Engineer: An arginine on a strand, near two methionines on helices, marks this site on a glutaredoxin domain-containing protein from Mesangiospermae. The binder is a nanobody, numbered sequentially rather than by an antibody scheme.

Target: MAERVSRLSTEKAVVIFTTSQCPMCHTVTSLLISELGVCAAVHELDKDPRGREMERELARRLGRAPPVVPVVFIGGRLVGSTDMIMSLHLANKLVPMLKAAGAIWL

Starting nanobody: DVQLVESGGGLVQPGGSLRLSCVASGFTFSIYAMGWVRQAPGKGLEWVSEIFAGDVELYADSVKGRFAISRDNAKNTLYLQMNRLKPEDTAVYYCARGELFLGNVAYAGQGTQVTVSS

Analyst: The structures and binding effects are all computed, not measured, and may be mistaken. Each candidate carries changes to the nanobody and is compared with the reference, the best design so far.

Engineer: Does V56P/L102E improve or worsen binding?

Analyst: Worsens it, in the prediction. In the reference, V56 rests against target M97, and L102 against target D83 and M84. Glutamate may be repelled by that aspartate, and proline restricts the backbone. The candidate has no reliable binding geometry, so these reasons are inferences.

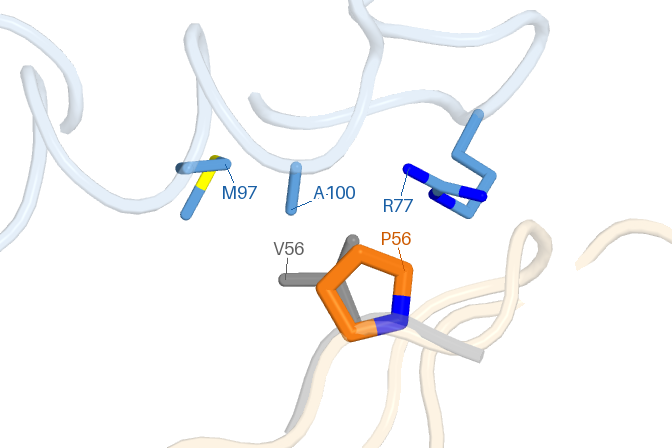
V56P is overlaid on the reference near target R77, M97 and A100, with the old side chain gray, the new orange and the target blue. Only one of the repeated predictions is pictured each time, with dashes for its possible hydrogen bonds; the text counts only contacts that most of the models share.

Engineer: Compared with the reference, does G54D/L58K bind better?

Analyst: No, predicted binding declines. G54 only grazes target R77, while L58 lies against target K93. The new contacts are uncertain, but placing lysine beside lysine may outweigh any attraction between aspartate and arginine.

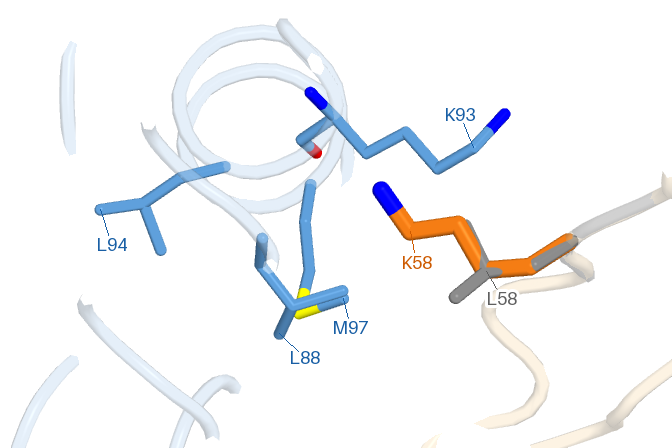
L58K is overlaid near target L88, K93 and M97.

Engineer: Does A53R/V56Y cost us any binding?

Analyst: Yes, a loss is predicted, with no clear placement. A53 sits against target R77, where another arginine could be repelled. Tyrosine may also be too bulky for valine's place beside target M97.

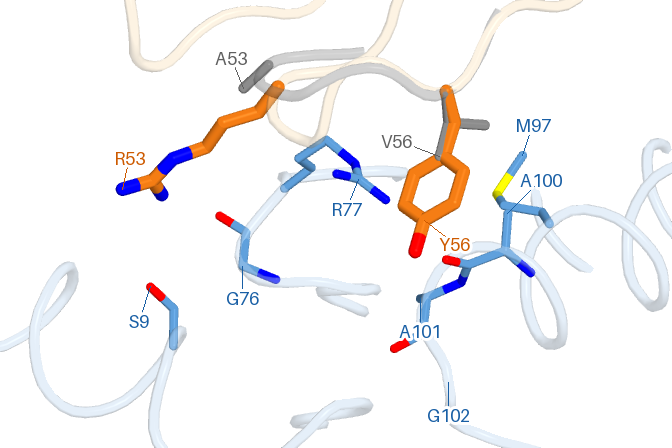
A53R/V56Y is overlaid near target G76, R77 and M97.

Engineer: Is I31D/L102E better or worse for binding?

Analyst: Worse, as modelled. I31 brushes target R61, which might welcome an acid, but L102E again brings negative charge toward target D83. Without a dependable structure, neither effect can be confirmed.

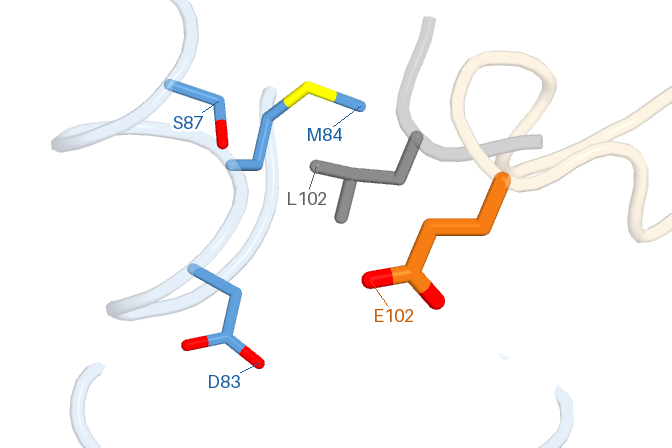
L102E is overlaid near target D83, M84 and S87.

Engineer: Does G54N/L102Y improve on the reference?

Analyst: No, computed binding falls, and the arrangement is unresolved. Asparagine removes glycine's flexibility near target R77, and tyrosine may crowd the spot where leucine meets target D83 and M84.

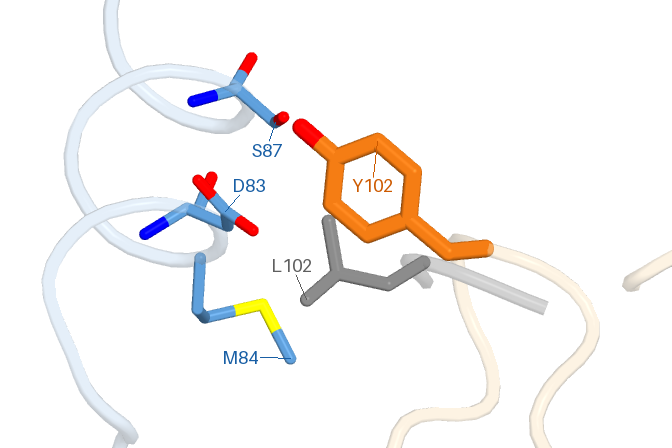
L102Y is overlaid near target D83, M84 and S87.

Engineer: Do we give up anything with Y32N/A53V?

Analyst: Yes, binding is expected to weaken. Y32 lies against target R61, and asparagine probably cannot replace that broad ring. Valine adds bulk beside target R77, but its own effect is unclear in a candidate that cannot be placed reliably.

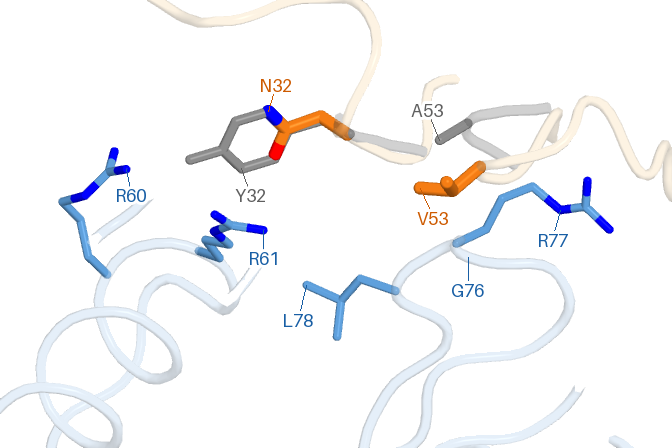
Y32N/A53V is overlaid near target R61, R77 and L78.

Engineer: Does Y32E/F101V help or hurt?

Analyst: It hurts predicted binding. Two rings go: Y32 against target R61, and F101 against target M84 and S87. The replacements' contacts are unknown, but they probably cover less surface.

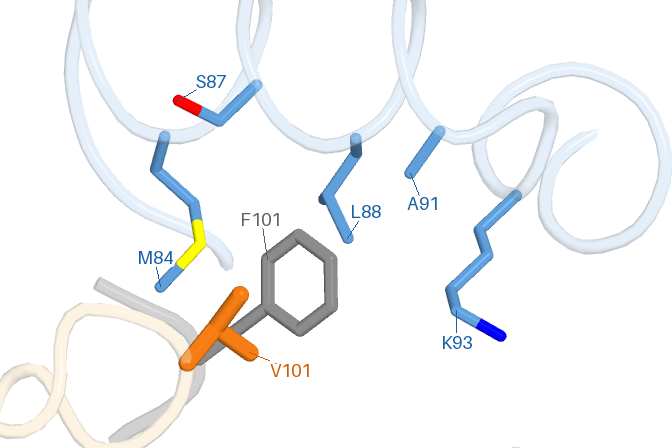
F101V is overlaid near target M84, S87 and A91.

Engineer: Is binding stronger with Y32E/L102F?

Analyst: No, it is modelled as weaker, with no settled orientation. Glutamate's charge may not make up for the ring lost beside target R61, and phenylalanine may fit poorly against target D83 and M84.

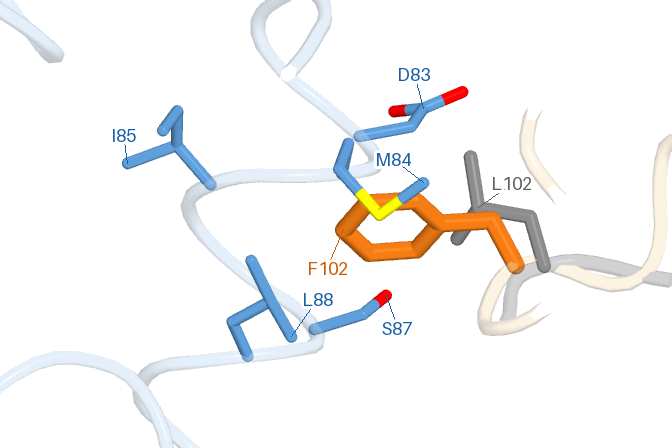
L102F is overlaid near target D83, M84 and S87.

Engineer: Is there a cost to A53V/L102M?

Analyst: No, it gains predicted binding and becomes the reference. Where alanine meets only target R77, V53 also reaches target I74 and M97, plausibly filling a hydrophobic gap. M102 keeps leucine's partners, target D83 and M84. Elsewhere, binder V56 picks up target P96, and binder E99 target G80. Since A53V loses when paired with Y32N, the accompanying change evidently matters.

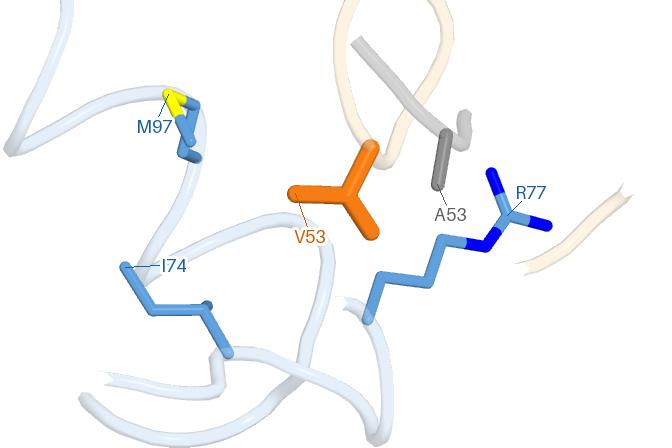
A53V is shown near target I74, R77 and M97, with the old binder overlaid on the new pose.

Engineer: Does I31Y/M102S improve or worsen binding?

Analyst: Improves it greatly, by prediction, and both changes carry forward. The contacts don't explain the gain: binder position 31 hydrogen-bonds backbone to backbone with target L78 before and after, and S102 still meets target D83 and M84. Small, polar serine may suit the aspartate, or tyrosine may offer more surface, but neither change is isolated.

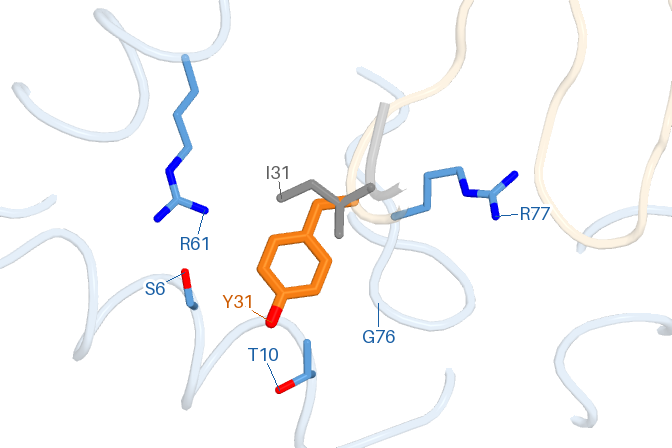
I31Y is shown near target S6, R61 and R77.

Engineer: Against this new reference, does Y31W/E50V bind better?

Analyst: No, predicted binding drops sharply, leaving no trustworthy pose. Bulkier tryptophan might disturb the backbone pairing with target L78. E50 scarcely reaches target M84, though it could support the nanobody's own structure.

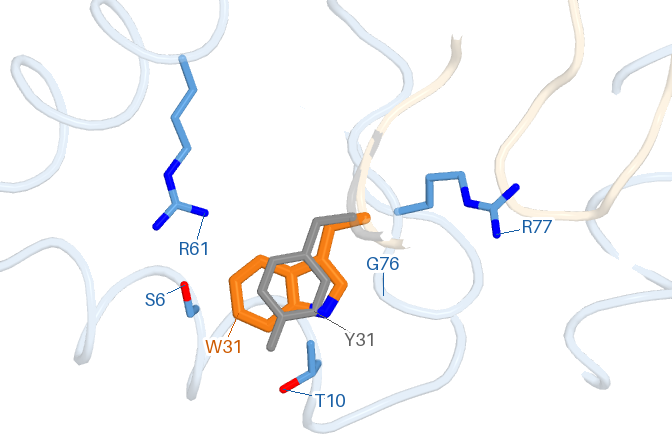
Y31W is overlaid near target S6, R61 and R77.

Engineer: Does Y31D/S102F cost us anything?

Analyst: Yes, a great deal of computed binding. The new geometry is uncertain, but aspartate may unsettle the loop pairing with target L78, and phenylalanine may crowd target D83 and M84 where serine fits.

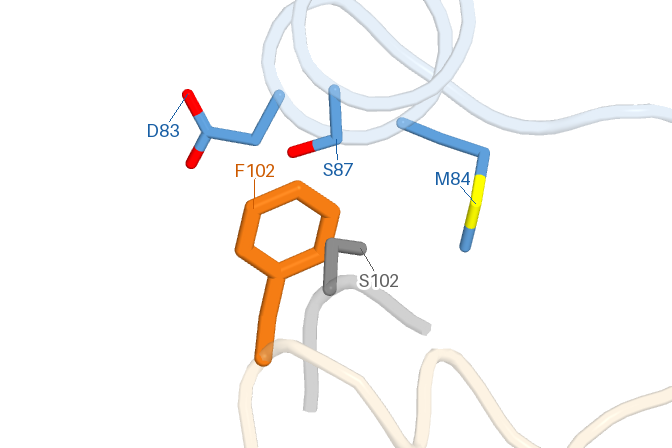
S102F is shown near target D83, M84 and S87.

Engineer: Which way does Y32Q/A106M move binding?

Analyst: Far downward, in the prediction, with no clear placement. Y32 contacts target R61 and L78 in the reference, so losing its ring is a plausible cause. A106 only skims target L62 and G63, where methionine might lack room.

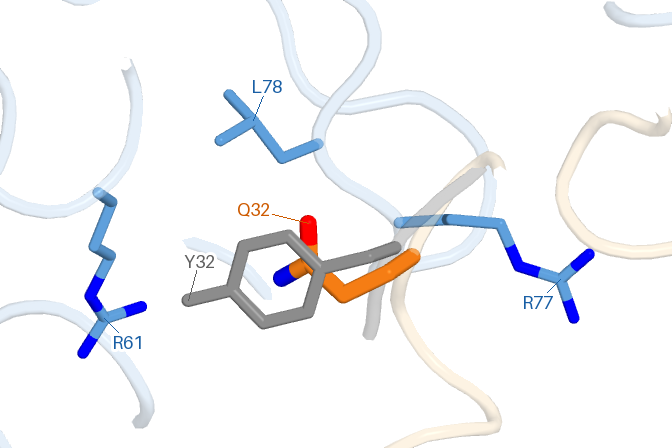
Y32Q is overlaid near target R61, R77 and L78.

Engineer: Does S30A/V56A bind better than the reference?

Analyst: No, it is expected to bind far worse, and its contacts are unresolved. S30 makes a backbone-mediated hydrogen bond with target R77, which alanine might or might not preserve. V56 nestles against target K93, P96 and M97, a patch alanine is probably too short to cover.

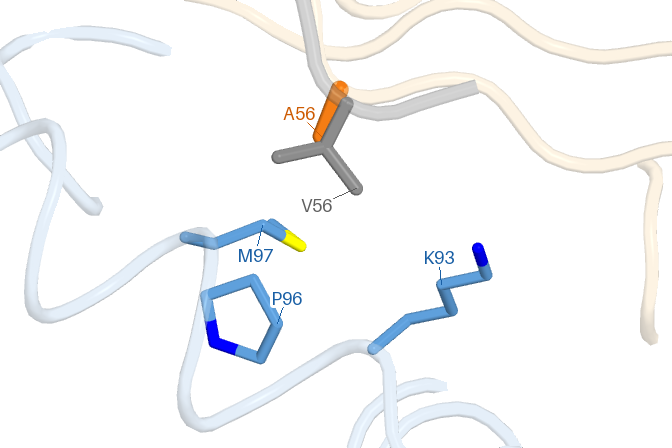
V56A is overlaid near target K93, P96 and M97.

Engineer: Is any binding lost with V56P/F101M?

Analyst: Yes, the modelled loss is large, with no convincing complex. Proline may distort the loop facing target K93, P96 and M97. Flexible methionine may poorly replace the flat ring lying across target M84, S87 and A91.

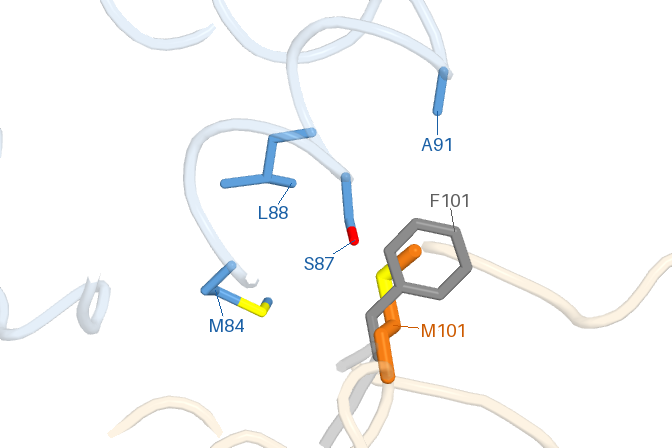
F101M is shown near target M84, S87, L88 and A91.

Engineer: Does F52L/E99T strengthen or weaken binding?

Analyst: Weakens it severely, as computed. F52 contacts target M84, L88 and M97 and has a backbone hydrogen bond with target R77. E99 forms a salt bridge with target R64 and a hydrogen bond to the backbone of target S81. The candidate's placement is uncertain, but leucine offers less surface and threonine lacks the charge and reach.

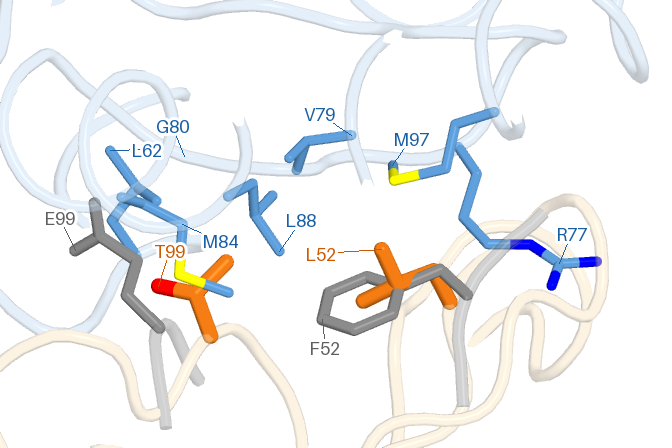
F52L/E99T is overlaid near target L62, G80, M84, L88 and M97.

Engineer: Does E99F/Y107E improve binding over the reference?

Analyst: No, predicted binding declines steeply, without a reliable pose. Phenylalanine might touch target L62, G80 and M84 as E99 does, but cannot reproduce its polar bonds. Y107 has only marginal contact with target R60, making E99F the likelier cause.

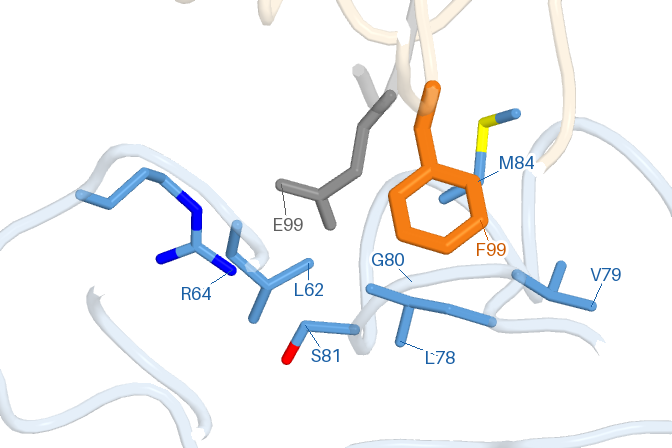
E99F is overlaid near target L62, R64, S81 and M84.

Engineer: Which design ranks highest overall?

Analyst: The one carrying I31Y/A53V/L102S, predicted to bind far better than the start, with a confidently modelled interface.

Its sequence: DVQLVESGGGLVQPGGSLRLSCVASGFTFSYYAMGWVRQAPGKGLEWVSEIFVGDVELYADSVKGRFAISRDNAKNTLYLQMNRLKPEDTAVYYCARGELFSGNVAYAGQGTQVTVSS

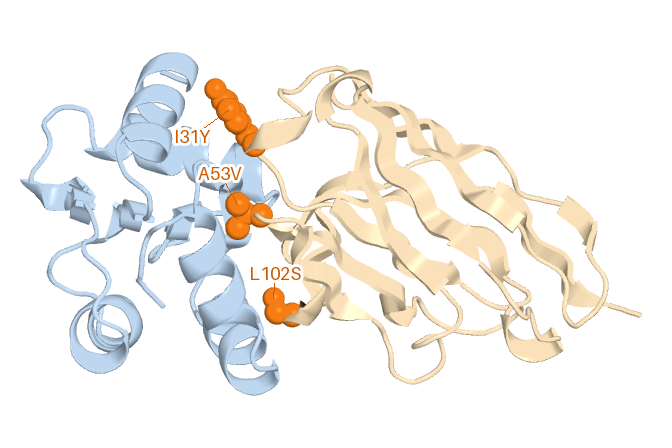
The whole complex shows the target pale blue and the nanobody pale orange, with the I31Y/A53V/L102S side chains as orange spheres.

Engineer: What does this target want from a binder?

Analyst: The predictions favor hydrophobic cover around its two methionines. Aromatic binder residues F52 and F101 lie over target M84, while F52 and the compact V53 and V56 gather around target M97. Beside that patch, they favor the binder's Y32 ring against target R61 and its acidic E99 paired with target R64. The preferred combination also has tyrosine at binder position 31, its backbone bonded to target L78, and a small serine at binder position 102 beside target D83.

Because the changes come in pairs, single-position rules remain inferences. Still, the predictions argue against removing the binder's rings at 32, 52 and 101, replacing its V56 or E99, putting an acid or a ring at 102, and bringing positive charge toward target R77 or K93.